Nanobody mutations at a strand-rich site on dTDP-4-dehydrorhamnose 3,5-epimerase

A tryptophan on a beta strand was the landmark of this site on bacterial dTDP-4-dehydrorhamnose 3,5-epimerase, a surface that mixed aromatic rings, leucines and prolines with several glutamates. All structures and binding effects described here were computed, and only experiments could confirm them.

Target sequence: MIFHDTPLAGAHLVELEKRGDDRGFFARFYCQREFEAAGLNPIFVQLNNSLTVQRGTLRGMHYQLPPAAEVKVVRCIQGALYDVIADLRPQSPTYGQWFGAELSAENRLMMYVPQGFCHGFVTLTDNAEALYMSSAFYSPDHERGIRYDDPWLGIEWPVELKELSEKDQRWPRYDPRSPDTKTLRDLP

Starting nanobody, numbered sequentially along the chain: QVQLQESGGGLVQAGDSLRLSCAASGRSLSNYTMGWFRQAPGKEREFVAASQFLTYYADSVKGRFTISRNNAKNTVYLQMNSLKPEDTAVYYCVAGLGAFPNLDRLPDNLKYWGQGTQVTVSS

Structure prediction before any mutation:
Amino acid sequence: MIFHDTPLAGAHLVELEKRGDDRGFFARFYCQREFEAAGLNPIFVQLNNSLTVQRGTLRGMHYQLPPAAEVKVVRCIQGALYDVIADLRPQSPTYGQWFGAELSAENRLMMYVPQGFCHGFVTLTDNAEALYMSSAFYSPDHERGIRYDDPWLGIEWPVELKELSEKDQRWPRYDPRSPDTKTLRDLP
Amino acid sequence: QVQLQESGGGLVQAGDSLRLSCAASGRSLSNYTMGWFRQAPGKEREFVAASQFLTYYADSVKGRFTISRNNAKNTVYLQMNSLKPEDTAVYYCVAGLGAFPNLDRLPDNLKYWGQGTQVTVSS
Repeated sequence: MIFHDTPLAGAHLVELEKRGDDRGFFARFYCQREFEAAGLNPIFVQLNNSLTVQRGTLRGMHYQLPPAAEVKVVRCIQGALYDVIADLRPQSPTYGQWFGAELSAENRLMMYVPQGFCHGFVTLTDNAEALYMSSAFYSPDHERGIRYDDPWLGIEWPVELKELSEKDQRWPRYDPRSPDTKTLRDLP
Repeated sequence: QVQLQESGGGLVQAGDSLRLSCAASGRSLSNYTMGWFRQAPGKEREFVAASQFLTYYADSVKGRFTISRNNAKNTVYLQMNSLKPEDTAVYYCVAGLGAFPNLDRLPDNLKYWGQGTQVTVSS
């Protein structure tokens, strides 16, 4: 795998190293040794698959607080999505900044999302499927979100939003004075 | 508001090189895919190259053209080597969200376009 730096500290785009011929290709999209050698989190405990039927559907912006903070590796295995991360770590040189990239079945790119980031996406095609790995179990008590249109993050979406869940509509605006923000200061 | 301004076009001979520049103003484009399209007389506009964190090229320019970025200067470059008469066109700088090789999923009204710069390659 090739790990490309992003503008956000510790976040990467991951490119597959394809090996093949006229029949097709083989590529590893996870390898514990390659992640360790890159200085990245090598251990993932849950793998999730989602299908989103309608283009223009938004999911996010999601994160979990310590001790259930997540590293995620996000891949699109069908269709395309615009994947967005934002750095919520108050001590980070990229605090409050966001980054977005297209993940698709065609480009096979993955997003490596450090702990203390929020994550979301909007679908660019119908029937988009996301496959992702998480370093922590789902923890309802630690689950948090930020509204997709939060003015402090200033995220821009490349398509008109057609659908989101009630839960994703009810996330608060980001509050840098929240007690939740204090727990993110301890993340590396 | 994003504004794009191209420079570096001109008249050259076949085999020569040119470097196009596109400076963006209004804000940082680090989250944008930036690229180049071209339109020859009497032809439809076609993709040339694009960059965000990966680079993509049309088959007709692979190995001859190189796209690069300087995010600190908010600028994208197109180095054009071994120019051919068929490379004669107006070259447009383009920027948009949706980070895919050729910006095709974005309608023209959701892309930012420069005014274009003429490149003419004489034989």

In the starting model, CDR1 reached target E156 through R27 and Y32, and target W98 through N31. CDR2 lay against target P7, L13 and L109, while CDR3 met target Y82, E102 and P158. Each design was compared with the parent sequence, meaning the best nanobody up to that point.

Q52L+L54N was predicted to diminish binding sharply. Binder Q52 had hydrogen-bonded to the backbone of target G100, and binder L54 had rested on target H4 and L109. The variant could not be placed reliably. Losing both a polar partner for the backbone and a hydrophobic contact may have been responsible.

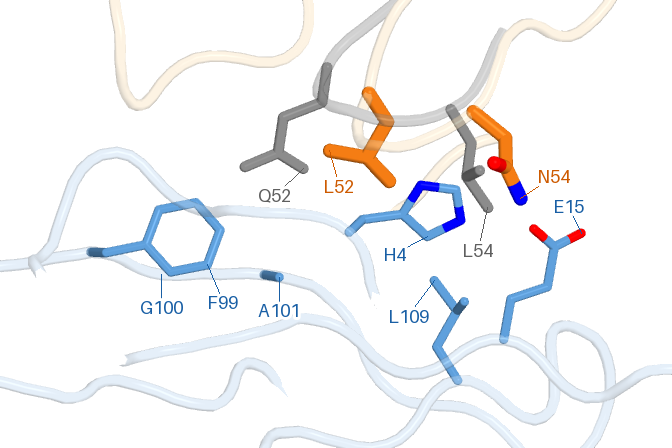
Q52L+L54N laid onto the parent pose near target H4, G100 and L109, with old side chains gray, new ones orange and target residues blue. Dashes in these pictures mark polar contacts in a single prediction; a bond that most other predictions lack is treated as absent in the text.

With Q52Y+F100N, predicted binding diminished. Binder Y52 kept the hydrogen bond to target G100 and lay along target F99 to A101. Binder N100 still met target E102 and added a hydrogen bond from its own backbone. These contacts did not explain the decline.

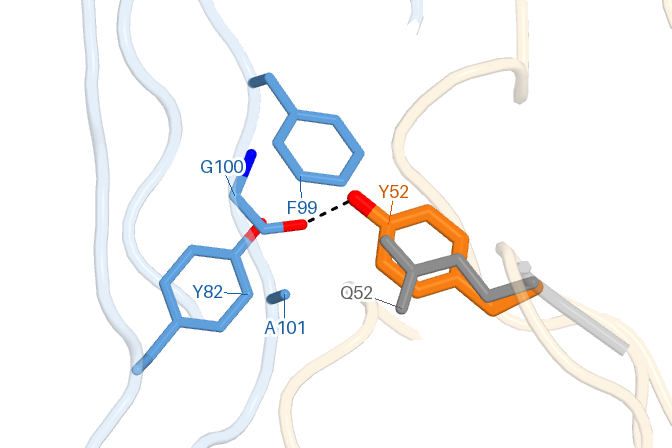
Q52Y beside target Y82, F99, G100 and A101.

L97M+G98A was expected to diminish binding. Methionine reached the same target residues as leucine, Y82, E156 and P158, while the alanine only grazed the target. A more flexible side chain may have cost more to hold still without finding new partners.

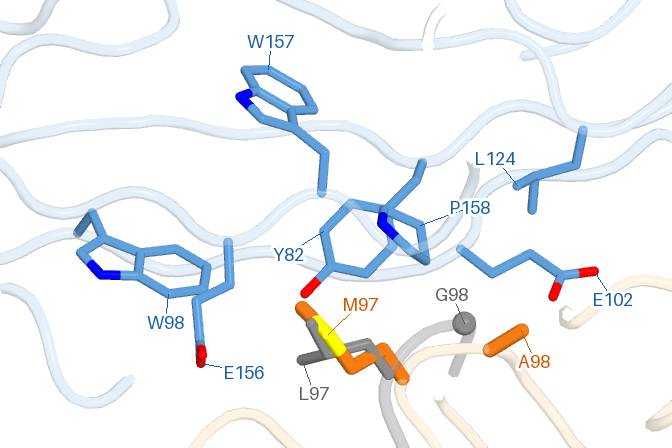
L97M+G98A near target Y82, E102, E156 and P158.

Y32N+L97F+L106R greatly diminished computed binding and left no dependable pose. Binder Y32 had hydrogen-bonded to target E156, and both leucines had contacted target P158. Shortening the donor, enlarging one leucine and replacing the other with a charge could each have disturbed this region.

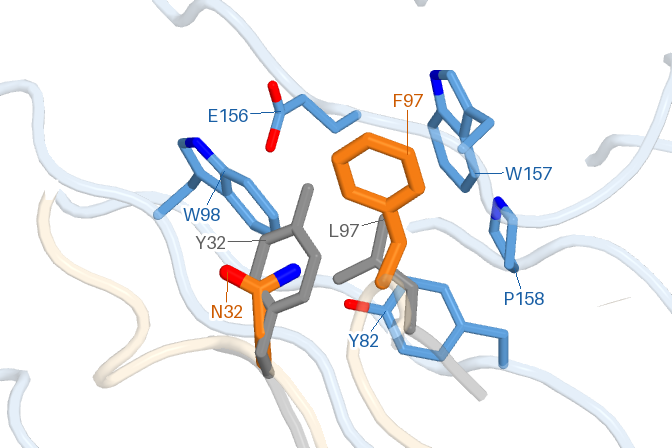
Y32N+L97F near target Y82, W98, E156 and P158.

R105T+P107L was predicted to boost binding, and both mutations entered the parent sequence. Binder R105 gave up its salt bridge with target E102, leaving a threonine that only brushed the surface. Binder P107 had made no lasting contact, whereas leucine settled against target P158, V159 and E160 and formed a backbone-to-backbone hydrogen bond with P158. Replacing proline frees a backbone NH and relaxes the chain's geometry, which may have helped, although neither mutation was tested alone.

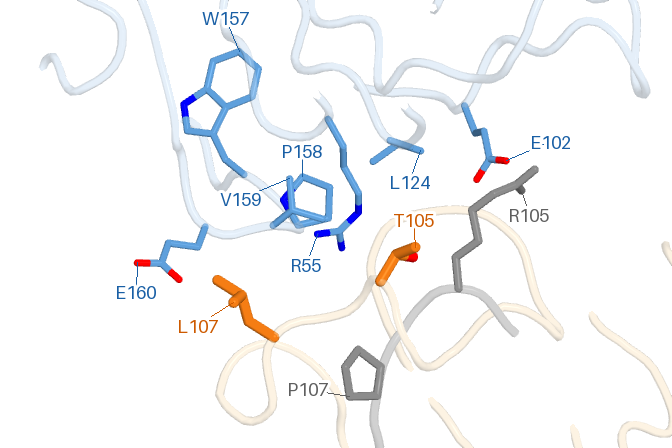
R105T+P107L near target E102, P158, V159 and E160.

For N31F+Q52N+L107P, the prediction was severely diminished binding. No trustworthy pose emerged. Binder N31 had hydrogen-bonded to the backbone of target W98 and G100, which a phenylalanine side chain cannot do, and restoring proline removed the leucine that lay on target P158 to E160. Binder Q52 had made only glancing contact in this parent sequence.

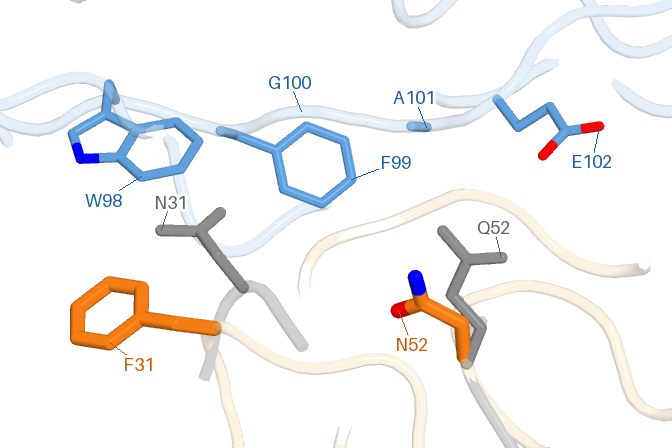
N31F+Q52N laid onto the parent pose beside target W98 through E102.

T105S+L106R+L110F diminished modelled binding. The original residues had only skimmed the target around P158, and their replacements made no persistent contact. Binder L107, though unchanged, lost its hydrogen bond to target P158 and its packing against P158 and V159. Lightly engaged neighbours may therefore have helped position it.

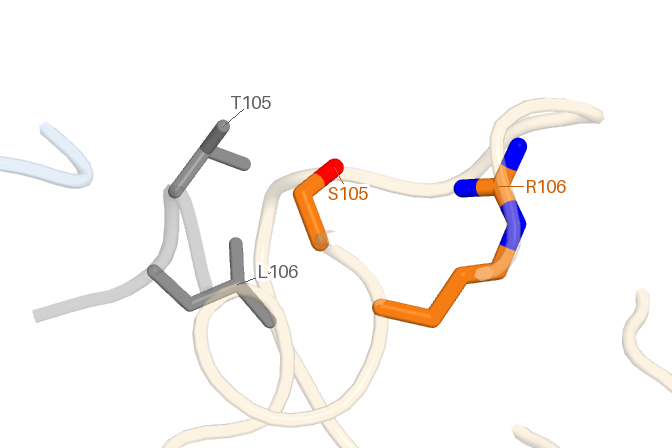
T105S+L106R, with the parent nanobody laid onto the new pose.

N31R+L54F was predicted to diminish binding steeply. Arginine still leaned on target W98 but lacked the asparagine's hydrogen bonds, while binder F54 left target H4 and L109 and merely grazed E15. The pose shifted, pulling binder L97 off target Y82 and P158. Gains elsewhere, including a backbone hydrogen bond between binder A99 and target G100, apparently did not compensate.

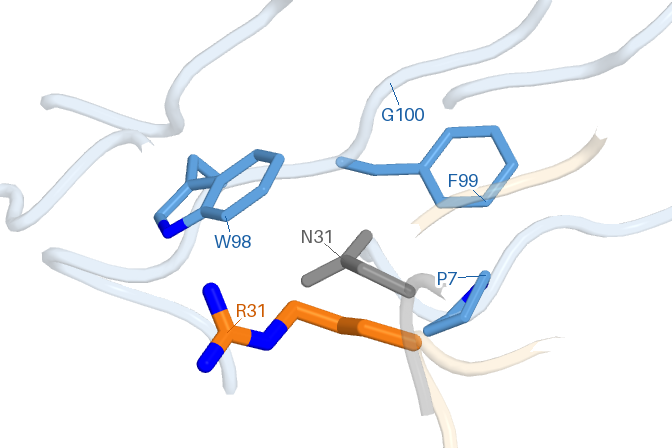
N31R near target P7, W98, F99 and G100.

F53V+L54F+G98A boosted predicted binding and became the new parent sequence. Valine kept target L13 and F99 but released P7, binder F54 covered target H4 and L109, and the backbone of binder A98 hydrogen-bonded to target Y82. In a shifted pose, binder A99 nestled against target F99 and A101 and paired with the backbone of target G100. This closer fit to the strand may have outweighed the loss of binder N31's bond to target G100 and binder L107's hold on target P158. L54F and G98A had each appeared in a poorer design, suggesting that the accompanying mutations mattered.

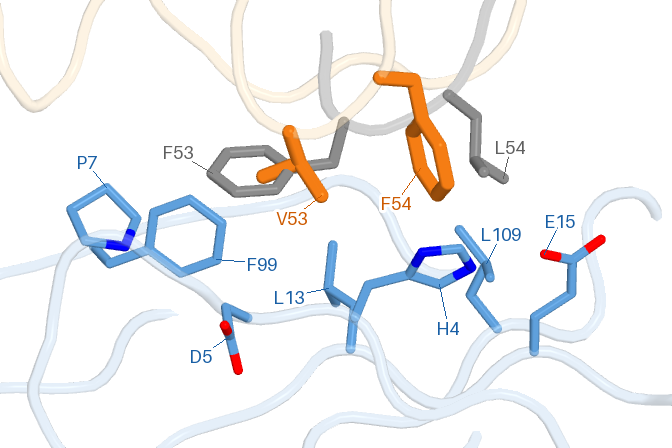
F53V+L54F near target H4, P7, L13, F99 and L109.

After Q52G+P101L, computed binding diminished. Glycine lost the glutamine's faint contacts, while leucine added target N107 to the proline's contact with target L109. Nearby, the backbone of binder A98 and A99 lost its hydrogen bonds to target Y82, G100 and E102. The rigid proline may have held CDR3 in shape for those bonds.

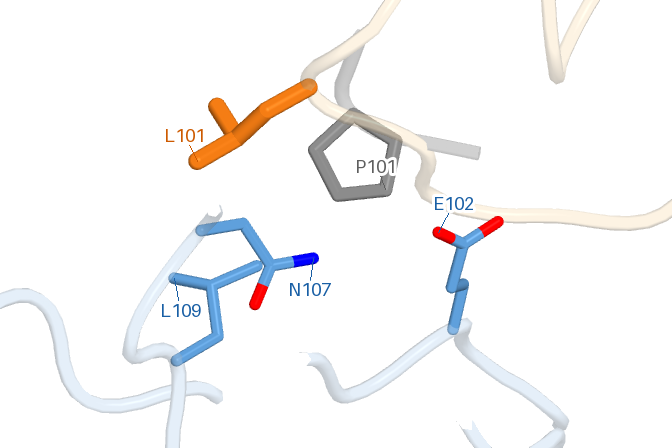
P101L beside target E102, N107 and L109.

S30R+F54N+P101D was expected to diminish binding greatly. Arginine gained a contact with target Q97, but binder N54 disengaged and binder D101 only brushed target N107. Polar groups had replaced the hydrophobic partners of target L109, a plausible cause of the drop. CDR3 also lost its hydrogen bonds to target Y82 and G100.

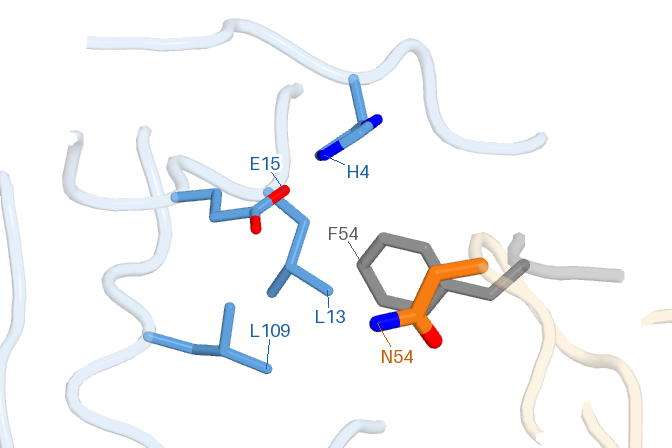
F54N near target H4, L13, E15 and L109.

N31L+F54L+A98F sharply diminished predicted binding. The nanobody adopted a different pose, with binder residue 31 moving from target W98 to N107, and binder residue 54 moving to target E102, L124, P158 and V159. Binder F98 lost the hydrogen bond to target Y82. Its ring may have been too bulky for the earlier fit.

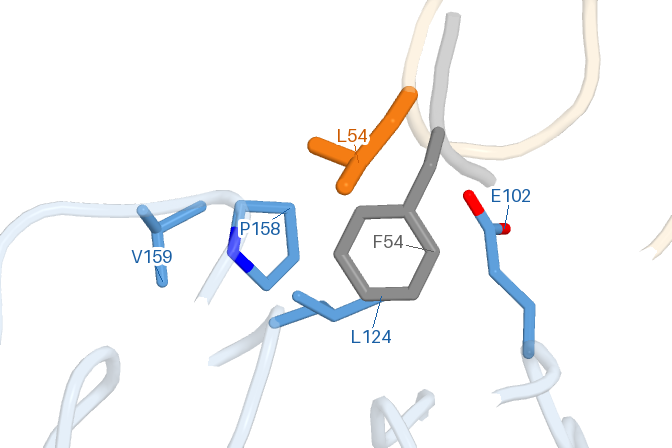
F54L near target E102, L124, P158 and V159, with the parent nanobody laid onto the new pose.

With N31D+F100L, modelled binding was much diminished, and the placement became uncertain. Binder N31 had rested on target W98, and binder F100 had spanned target Y82, E102 and P158. A negative charge brought to an acidic site, or the loss of a broad aromatic face, could have accounted for this.

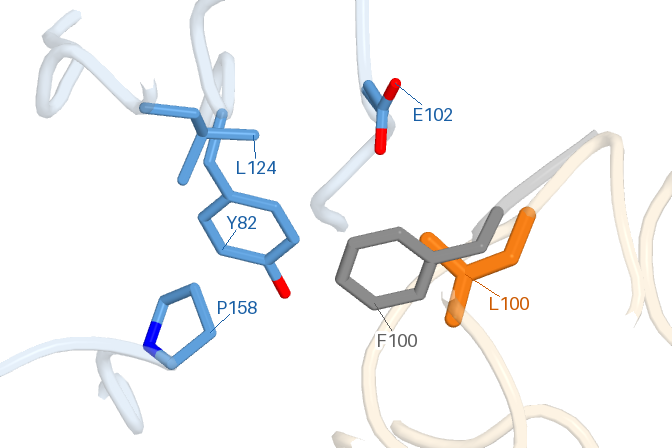
F100L near target Y82, E102, L124 and P158.

F54W+L97I was predicted to diminish binding strongly. Tryptophan kept target L109 but exchanged H4 for L13. Isoleucine retained the leucine's partners and added target W98, while binder Y112 gained a hydrogen bond to target E156. The contacts offered no clear reason for so large a loss.

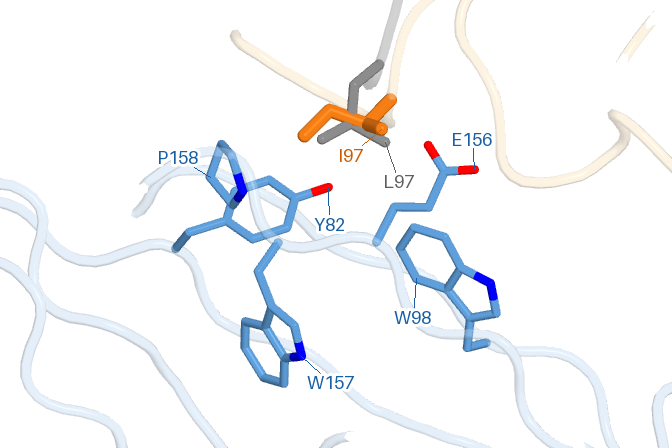
L97I among target Y82, W98, E156, W157 and P158.

L97T+A98F+F100M diminished expected binding. Threonine kept only target Y82, methionine kept only target E102, and binder F98 lost the backbone hydrogen bond to Y82. As the pose shifted, binder A99 lost its contacts with target F99, G100 and A101. Reduced packing around target P158 and added bulk at binder position 98 may both have contributed.

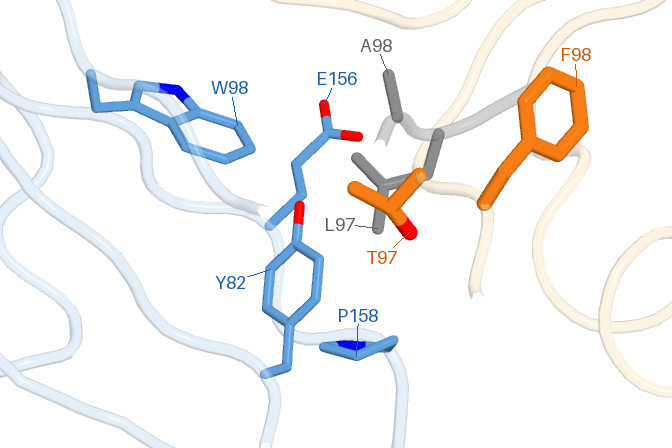
L97T+A98F near target Y82, W98, E156 and P158.

The best design overall carried F53V+L54F+G98A+R105T+P107L. Together these mutations were predicted to boost binding greatly over the start, with moderate confidence in the modelled interface.

Final sequence: QVQLQESGGGLVQAGDSLRLSCAASGRSLSNYTMGWFRQAPGKEREFVAASQVFTYYADSVKGRFTISRNNAKNTVYLQMNSLKPEDTAVYYCVAGLAAFPNLDTLLDNLKYWGQGTQVTVSS

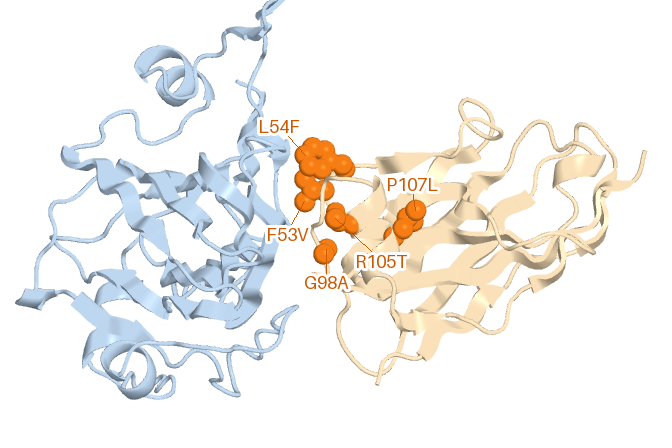
The final complex, with the target pale blue, the nanobody pale orange and side chains that differ from the start as orange spheres.

The predictions favored a CDR3 lying close along the target strand from F99 to E102. Small alanines at binder positions 98 and 99 accompanied backbone hydrogen bonds to target Y82, G100 and E102, while binder L97 and F100 covered target Y82 and P158. Binder V53 met target L13 and F99, and binder F54 and P101 gave target L109 hydrophobic partners. In CDR1, R27 and Y32 supplied a positive charge and a hydrogen bond for target E156, and the neutral N31 rested on target W98. Binder T105 and L107 were retained but were not among the main final contacts.

The predictions disfavored every design that replaced binder N31, Q52, L97, F100 or P101, as well as those with asparagine or tryptophan at position 54 or phenylalanine at 98. Because mutations always came in groups, these preferences remained inferences. Overall, the models favored keeping well-fitted hydrophobic side chains and the CDR3 backbone pairing over simply adding contacts.